Q: The target is a TonB C-terminal domain-containing protein from Pacificimonas flava.

Target sequence: MLMVAPAVLAWAGPVKAAWRERAVSHIVSHQVMPRSAELRGVSCRTNLTITVDGNGLVTRYDVAPRCSSDILARATDDLMLTLPQFPPPPQRKGGTAVLPISWPPTG

Starting antibody Fv, numbered sequentially along each chain: VH: QVQLVQSGSEVKKPGASVTVSCKASGYTFTERFIHWVRQAPGQGLEWIGWILPLSGVTNYGQKFEDRVSMTRETSISTAYMELRSLRSDDTAVYYCLTRSFRSEDYDVYWGQGTLVTVSS VL: DIQMTQSPSTLSASVGDRVTITCRASQTVNNFLAWYQQKPGKAPNILIYKASSLYNGVPARFSGGGSGTEFTLTISGLQPDDFATYYCQQDFNPPYTFGQGTKVEIK

Here is the predicted structure of the unmutated complex.
């Protein structure tokens, strides 16, 4: 029943793995593929590194590698500026997570 | 070119409240955190909390959670910090500062500071 | 809360000296560590971010090192403008605590 992904395992513990799965779902459910990117047929797979506090608020992020499409790179930044609070992390202990991001969203 | 300009110094009695304002210019106000930090005379720096102006979401240090409110008015690019139930050990210079949200674009700009004196 | 402990609290040095200030965290902050310089009556100025990255416009005589729980700020070839108080701050997990400061004084 455990998610098998290298980034999830790097965070350790089944409670942290479950939270990371909910976090990825949270991101996917708020992604909106830009119409201009759809028309151009561009895509991106990258990693979002976030720092969340004990309440589930993102306080810092990085995207690496940068999406080669400027449209999708901007879409990723716009998502982060508007993304609602995540579920609180376990024991309300904040930390850093690496989450996969795909454009178009997989879901 | 980024500039944070804070309101003037305040003298308050114990039990009162104070509000410090922080007007931002030279960047898109809604895209960066505003943090508040204080420094008592002759002492070190103490983080109070932050606000993300786009959403209005806040995060307060546990020490301040019951007494602080951080708000903003986006139409005039201004953040506010209210500290209630003042006591003499709240005497400090209060700073606002802005920080980028995306760590690859790391920038930090400080306001000039606002002295708040709490005395009988 | 993550406690940040600086040493020494005060140091006396001469122009041209190499000085090193140490900052220790009570738990890991990865590389989310910044160094600030503050002169009397002025707001702090950032010198170093992400433990070792020199902030734009800061002289190259400033350098940062370390990771995890042990960090250093080194000033190579101390200048008259460098007599000030220095603070480390972790920005890994709120509250984003500062060290108590290190005052660098003229010998």
């Amino acid at each position: 029943m455990l998610m098998v992904a290298p980034a999830v395992l790097a965070w350790a513990g089944p409670v942290k793995a479950a939270w990371r799965e909910r976090a990825v779902s949270h991101i996917v459910s708020h992604q909106v593929m830009p119409r201009s990117a759809e028309l151009r047929g561009v895509s991106c797979r990258t990693n979002l590194t976030i720092t969340v506090d004990g309440n589930g608020l993102v306080t810092r992020y990085d995207v690496a590698p940068r999406c080669s499409s400027d449209i999708l790179a901007r879409a990723t930044d716009d998502l982060m500026l508007t993304l609602p609070q995540f579920p609180p992390p376990p024991q309300r202990k904040g930390g850093t997570a690496v989450l996969p991001i795909s454009w178009p969203p997989t879901g | 070119q980024v500039q944070l300009v804070q309101s003037g110094s305040e003298v308050k009695k114990p039990g009162a409240s104070v509000t410090v304002s922080c007007k931002a210019s030279g960047y898109t106000f809604t895209e960066r955190f505003i943090h508040w930090v204080r420094q008592a005379p002759g002492q070190g720096l103490e983080w109070i909390g932050w606000i993300l102006p786009l959403s209005g979401v806040t995060n307060y240090g546990q020490k301040f959670e019951d007494r602080v409110s951080m708000t903003r008015e986006t139409s005039i690019s201004t953040a506010y910090m209210e500290l209630r139930s003042l006591r003499s050990d709240d005497t400090a210079v209060y700073y606002c500062l802005t920080r980028s949200f995306r760590s690859e674009d790391y920038d930090v700009y400080w306001g000039q500071g606002t002295l708040v004196t709490v005395s009988s | 809360d993550i406690q940040m402990t600086q040493s020494p609290s005060t140091l006396s040095a001469s122009v041209g000296d190499r000085v090193t200030i140490t900052c220790r965290a009570s738990q890991t902050v990865n590389n989310f560590l910044a160094w600030y310089q503050q002169k009397p009556g002025k707001a702090p100025n950032i010198l170093i971010y992400k433990a070792s990255s020199l902030y734009n416009g800061v002289p190259a005589r400033f350098s940062g090192g370390g990771s995890g729980t042990e960090f250093t700020l080194t000033i190579s070839g101390l200048q008259p403008d460098d007599f000030a108080t220095y603070y480390c701050q972790q920005d890994f997990n709120p509250p984003y605590t500062f060290g108590q400061g290190t005052k660098v004084e003229i010998k």

All structures and outcomes here come from computational predictions of the interface, not from measurements.

In the first trial, does VL Y96D make a stronger or weaker binder than the starting design, our template?

A: Weaker, by prediction. This CDR-L3 tyrosine only grazes target T59, yet with aspartate the complex cannot be placed reliably. The ring may support the antibody's own loops.

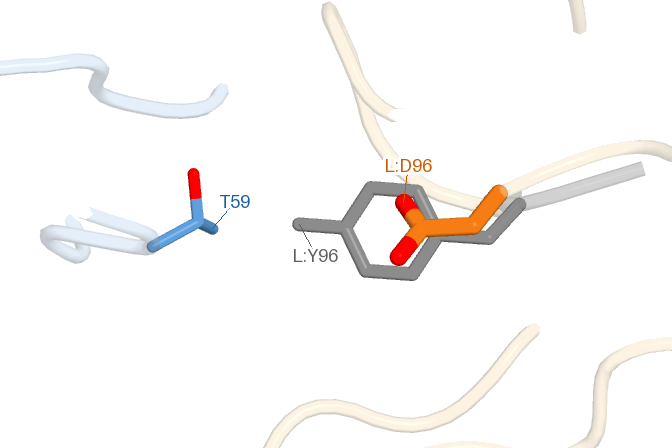
VL Y96D near target T59, with the old side chain gray, the new one orange and target residues blue. Each close-up shows one of several predicted models, with close polar atoms joined by dashes; some don't hold up in repeat predictions, and the text doesn't count them.

Q: Does VL F92L gain or lose affinity?

A: It gains predicted affinity and becomes the template. The CDR-L3 phenylalanine rests against target G95, while leucine just brushes D53, G94 and G95, and VH W50 loses target T59. These contacts don't explain the gain.

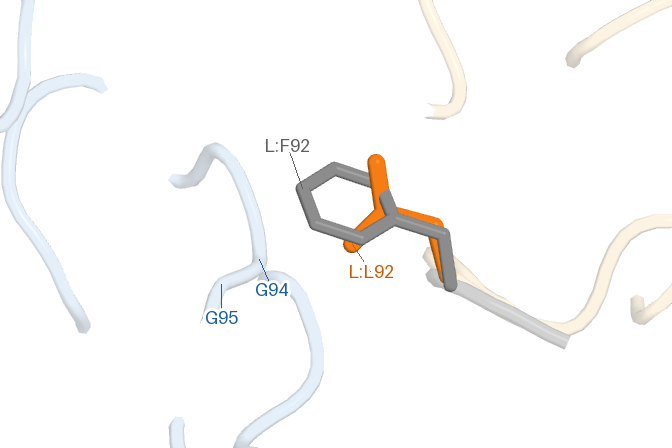
VL F92L near target G94 and G95, with the old binder overlaid on the new pose.

Q: What would you anticipate from VL P94I with Y96R?

A: A predicted decline. In CDR-L3, the proline lies against target D53 and the tyrosine skims T59; the variant has no dependable binding arrangement. Losing proline's rigidity or adding a charge could be responsible.

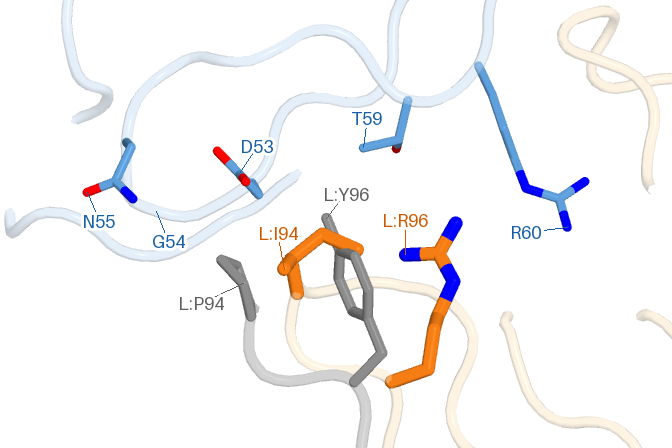
VL P94I and Y96R with target D53, T59 and R60.

Q: Is VL F32S an upgrade?

A: More of a sidegrade in the predictions, so the template stays. This CDR-L1 position trades ring contact with target T51 for a hydrogen bond to R60, while VH N59 loses its bond to target D53. The changes may cancel.

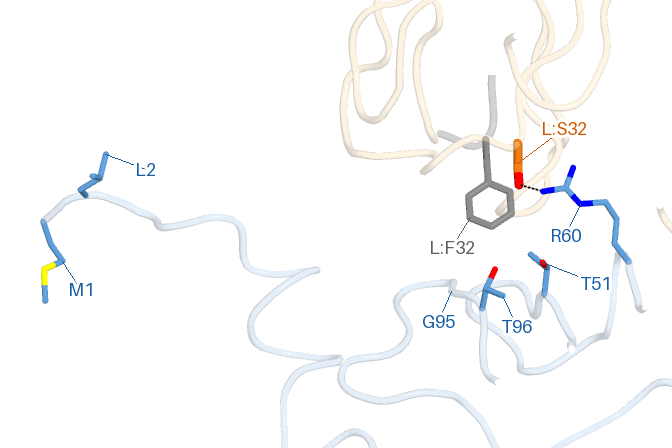
VL F32S with target T51 and R60.

Q: Should VL N93D bind worse than the template?

A: No, it is predicted to bind far better, and it is carried forward. Aspartate keeps this CDR-L3 asparagine's hydrogen bonds to the backbone of target G54 and G94 and adds a salt bridge to K93. VL Q27 and T28 also gain hydrogen bonds to that lysine. The likely benefit is a complementary charge in nearly the same shape.

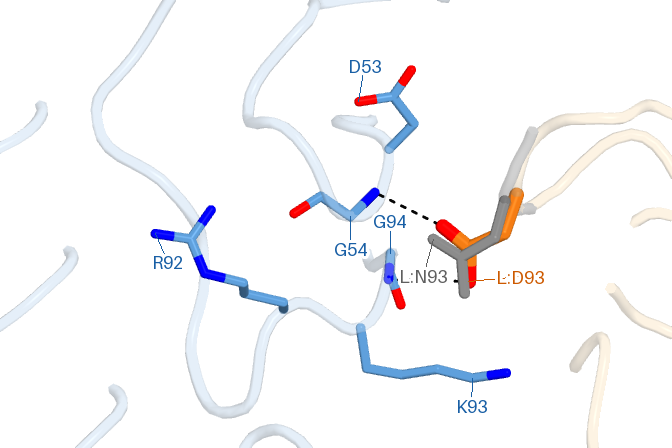
VL N93D with target G54, K93 and G94.

Q: Would swapping in VH S103E improve our hit?

A: No, the modelled change is lateral and is not kept. Both residues pair this CDR-H3 backbone with that of target Y61 and touch D62. Glutamate adds a salt bridge to target R60 but loses serine's extra hydrogen bond to Y61, perhaps an even trade.

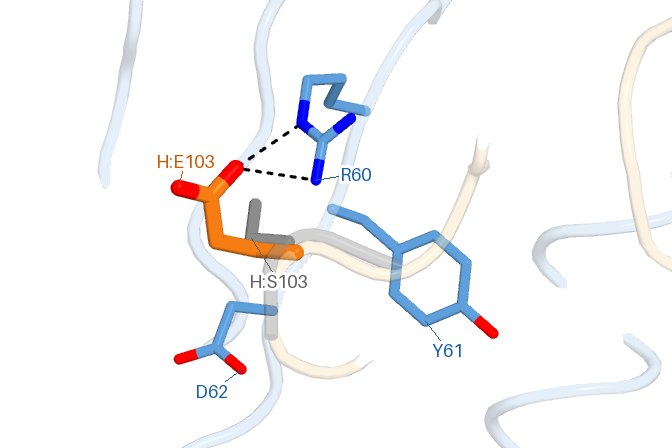
VH S103E with target R60, Y61 and D62.

Q: Is VH F33V with S100D stronger or weaker?

A: Far weaker, as computed, with no trustworthy placement on the target. The CDR-H1 phenylalanine sits against target T59, and the CDR-H3 serine lightly touches T59 and R60. Either the lost ring or the new charge could be the cause.

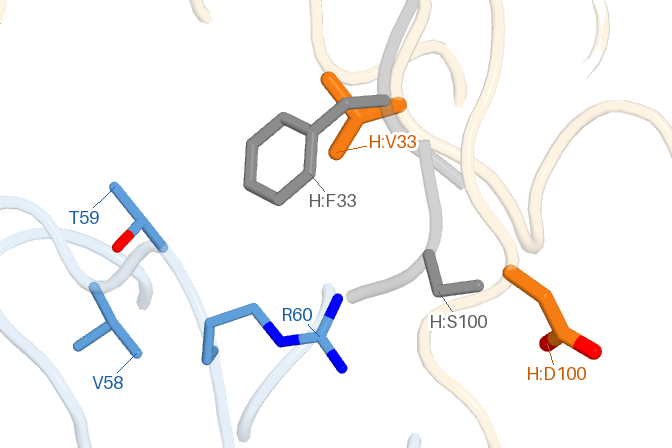
VH F33V and S100D near target T59 and R60, with the variant overlaid on the earlier pose.

Q: Does VL Y96F gain or lose affinity?

A: It loses a great deal of predicted affinity. Tyrosine grazes target D53 and T59. Phenylalanine sits more firmly on T59, but VL Q27 and T28 let go of target K93, and VL L92 leaves target G94. The hydroxyl may help position the VL loops.

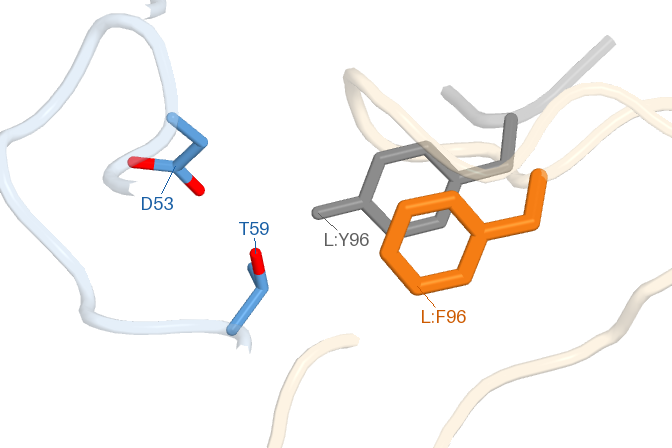
VL Y96F with target D53 and T59.

Q: What would you expect from VL L92W?

A: A large predicted decline. Leucine now nestles against target G94, whereas tryptophan only skims it and its surroundings. VL Q27 and T28 again lose target K93. Since leucine also beats phenylalanine, this spot seems poorly suited to aromatic bulk.

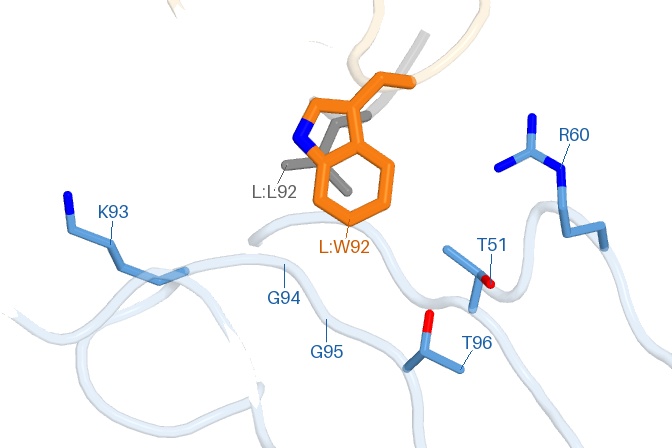
VL L92W with target T51, K93, G94 and G95.

Q: Is VH L54K with F101I an upgrade?

A: Yes, a predicted upgrade, and both enter the template. In CDR-H2, lysine keeps leucine's contacts with target L81 and T82 and adds a salt bridge to D78. In CDR-H3, isoleucine gives up phenylalanine's contacts with target V58, T59, M80 and L81 but retains R60 and the backbone pairing with Y61. VH R102 gains a salt bridge to target D62, and VH D105 a backbone hydrogen bond to target R60. Neither substitution can be credited alone.

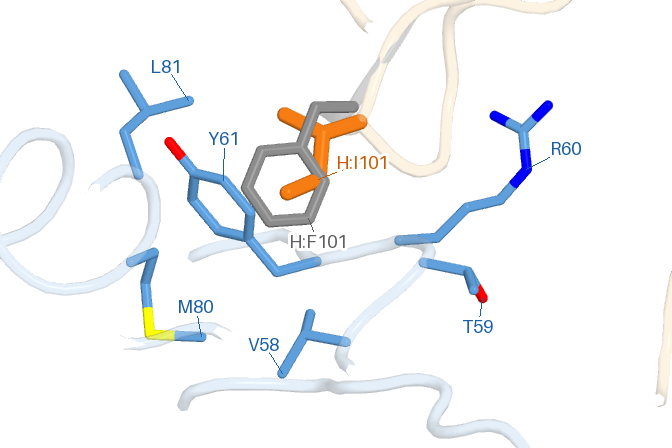
VH F101I with target V58 through Y61, M80 and L81.

Q: Should VH F33Y bind worse?

A: Yes, far worse in the model. Tyrosine keeps the contact with target T59 and even adds a hydrogen bond to the V58 backbone, so the contacts don't account for the drop. Burying a hydroxyl may cost more than the bond returns.

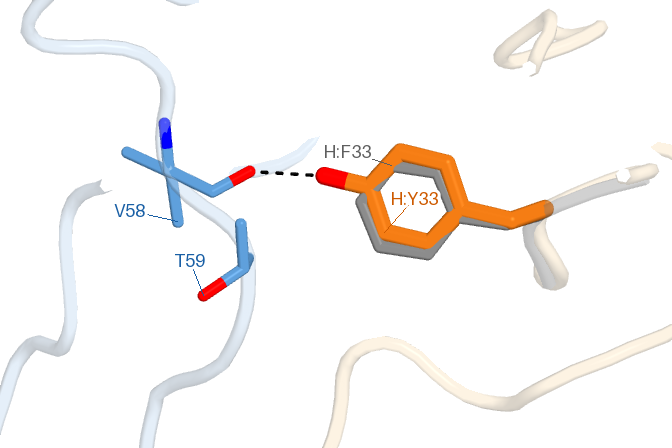
VH F33Y with target V58 and T59.

Q: Would VH S55I with VL N30T improve our hit?

A: No, a large setback is predicted. The CDR-H2 serine skims target L81 and T82, while isoleucine settles against T82 and P84. The CDR-L1 substitution loses a faint touch on target G94. Although VL D91 gains a salt bridge to target R60, VH R102, S103 and D105 lose hydrogen bonds to target R60 and Y61, which may matter more.

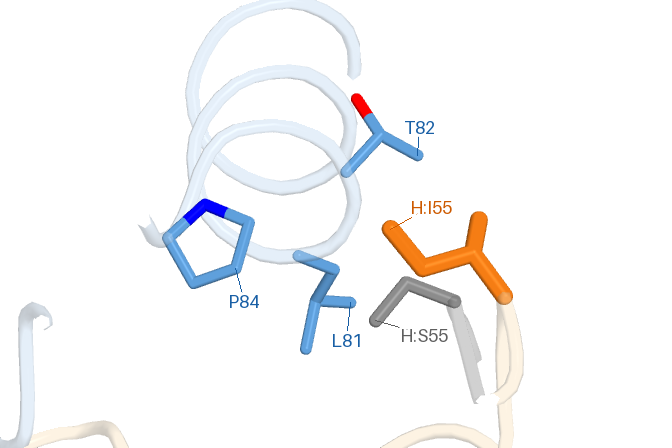
VH S55I with target L81, T82 and P84.

Q: Is VH R99Q with S103E stronger or weaker?

A: Neither; it is predicted to be on par, and the template stays. Glutamine removes a positive CDR-H3 charge near target R60, and glutamate forms a salt bridge with that arginine. However, VH R102 and D105 lose their bonds to target R60, and VH R102 its bridge to target D62, possibly offsetting the benefit.

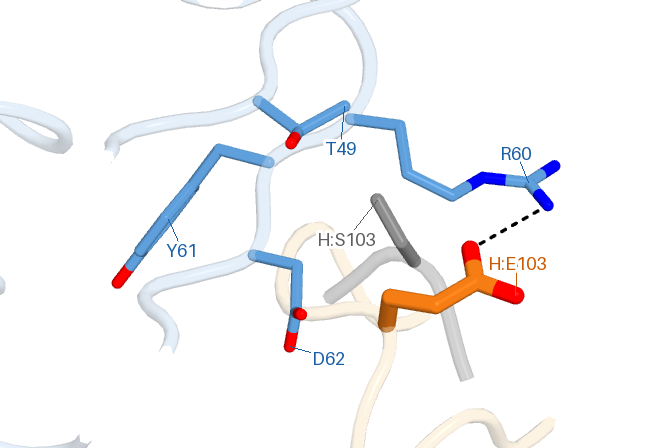
VH S103E with target R60, Y61 and D62.

Q: Does VH S103E alone gain or lose affinity on this template?

A: Neither; predicted affinity is about unchanged, and serine stays. Glutamate keeps the backbone pairing with target Y61, loses serine's extra bond and touches D62, this time without bridging to R60. The shared backbone bond seems to matter more than the side chain.

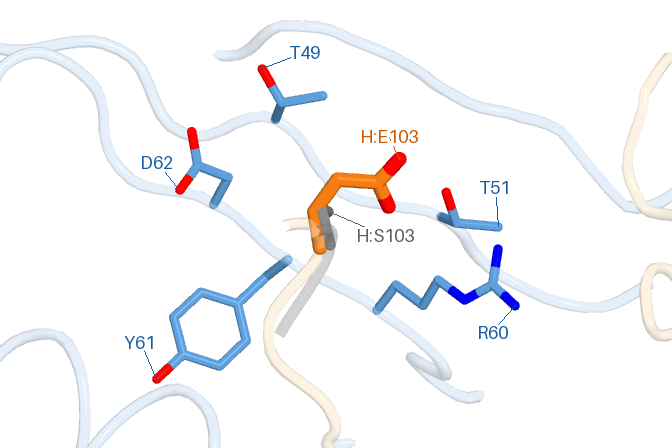
VH S103E beside target R60, Y61 and D62.

Q: What would you anticipate from VH R99S?

A: Essentially no predicted change, so arginine stays. Serine removes the like charge near target R60 and makes no lasting contact itself. As with glutamine, relieving the apparent repulsion brings no evident benefit.

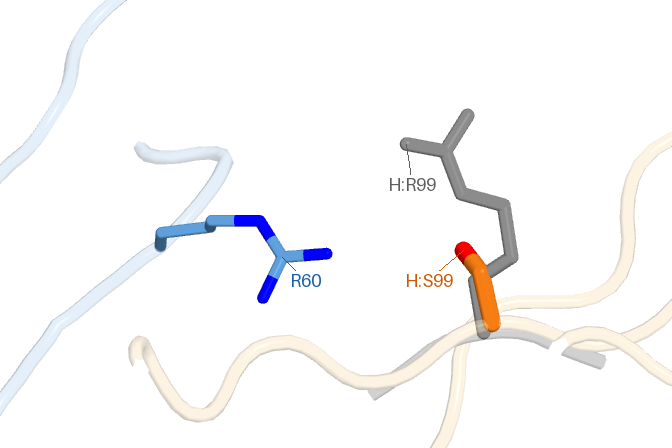
VH R99S near target R60.

Q: Is VH V57W with I101F an upgrade?

A: No, a predicted downgrade. In CDR-H2, tryptophan extends valine's contact with target P84 to T82 and L83, and phenylalanine regains its broad footprint. But VH K54 loses its bridge to target D78, and VH L52 and N59 lose target L81 and L57. The combined bulk may displace CDR-H2.

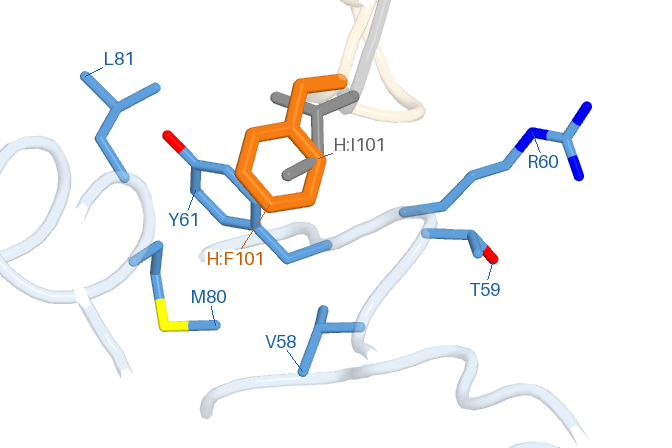
VH I101F with target V58 through Y61, M80 and L81.

Q: Should VH I101V bind worse?

A: Yes, worse by prediction. Valine keeps the backbone pairing with target Y61 and touches L81, but loses isoleucine's contact with R60. The shorter side chain may fill this space less well.

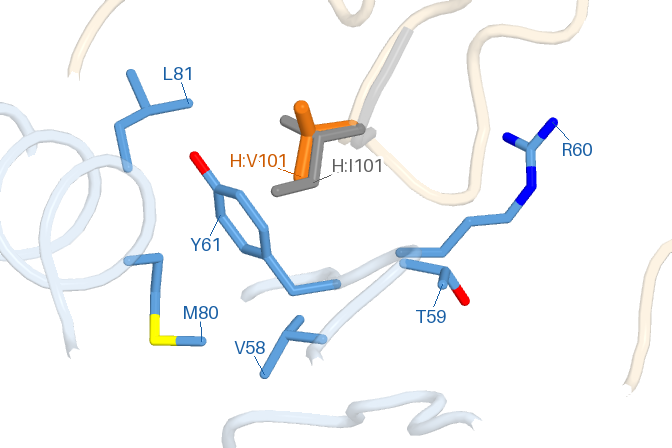
VH I101V with target R60, Y61 and L81.

Q: Would VH R102W improve our hit?

A: No, it is a predicted setback. This CDR-H3 arginine lies against target Y61 and forms salt bridges with D62 and D77. Tryptophan keeps the backbone bond to R60 and hydrogen-bonds to D62, but loses both bridges and the Y61 contact. The acidic pair appears to favor a positive charge.

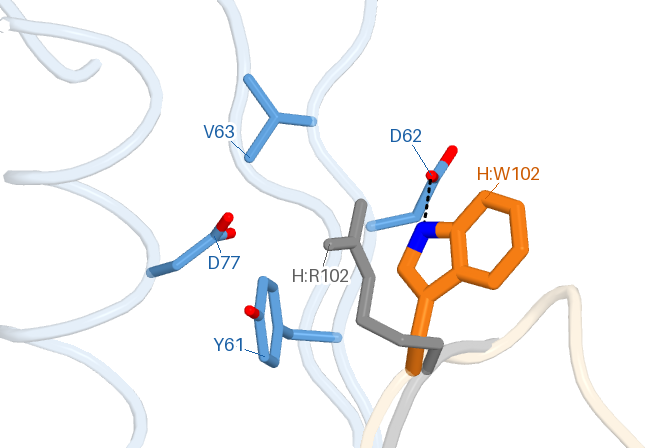
VH R102W with target Y61, D62 and D77.

Q: Which design is best overall?

A: The one carrying VL F92L and N93D with VH L54K and F101I. It is predicted to bind far better than the start, with a confidently modelled interface.

Its sequence: VH: QVQLVQSGSEVKKPGASVTVSCKASGYTFTERFIHWVRQAPGQGLEWIGWILPKSGVTNYGQKFEDRVSMTRETSISTAYMELRSLRSDDTAVYYCLTRSIRSEDYDVYWGQGTLVTVSS VL: DIQMTQSPSTLSASVGDRVTITCRASQTVNNFLAWYQQKPGKAPNILIYKASSLYNGVPARFSGGGSGTEFTLTISGLQPDDFATYYCQQDLDPPYTFGQGTKVEIK

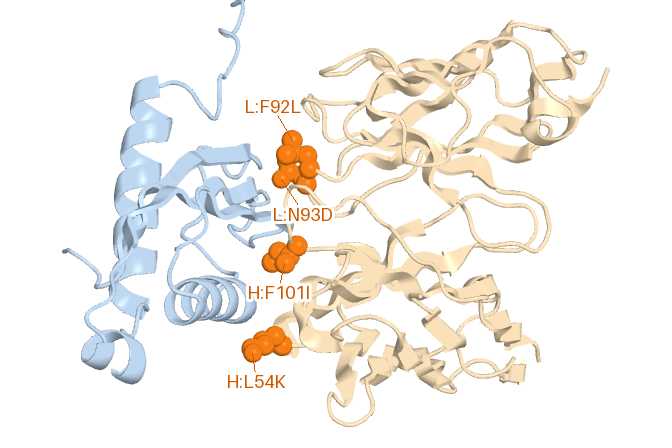
The final complex, with the target pale blue, the binder pale orange and side chains that differ from the start as orange spheres.

Q: What does this target want from a binder?

A: The predictions favor a CDR-H3 whose backbone pairs with target Y61 through VH 101 and 103 and also bonds to target R60. Around it they favor complementary charges: aspartate at VL 93 for target K93, and arginine at VH 102 for target D62 and D77. Lysine at VH 54, reaching target D78, helps in combination with isoleucine at VH 101, where valine does less well.

They also favor leucine at VL 92 beside target G94, phenylalanine at VH 33 against target T59, and tyrosine at VL 96, despite its light contact. VH 99, VH 103 and VL 32 tolerate the substitutions tried, with no gain.

The predictions argue against aromatic bulk at VL 92, adding a hydroxyl at VH 33 and removing one at VL 96. They also discourage extra local contact that costs existing bonds to target R60, Y61, D78 or K93.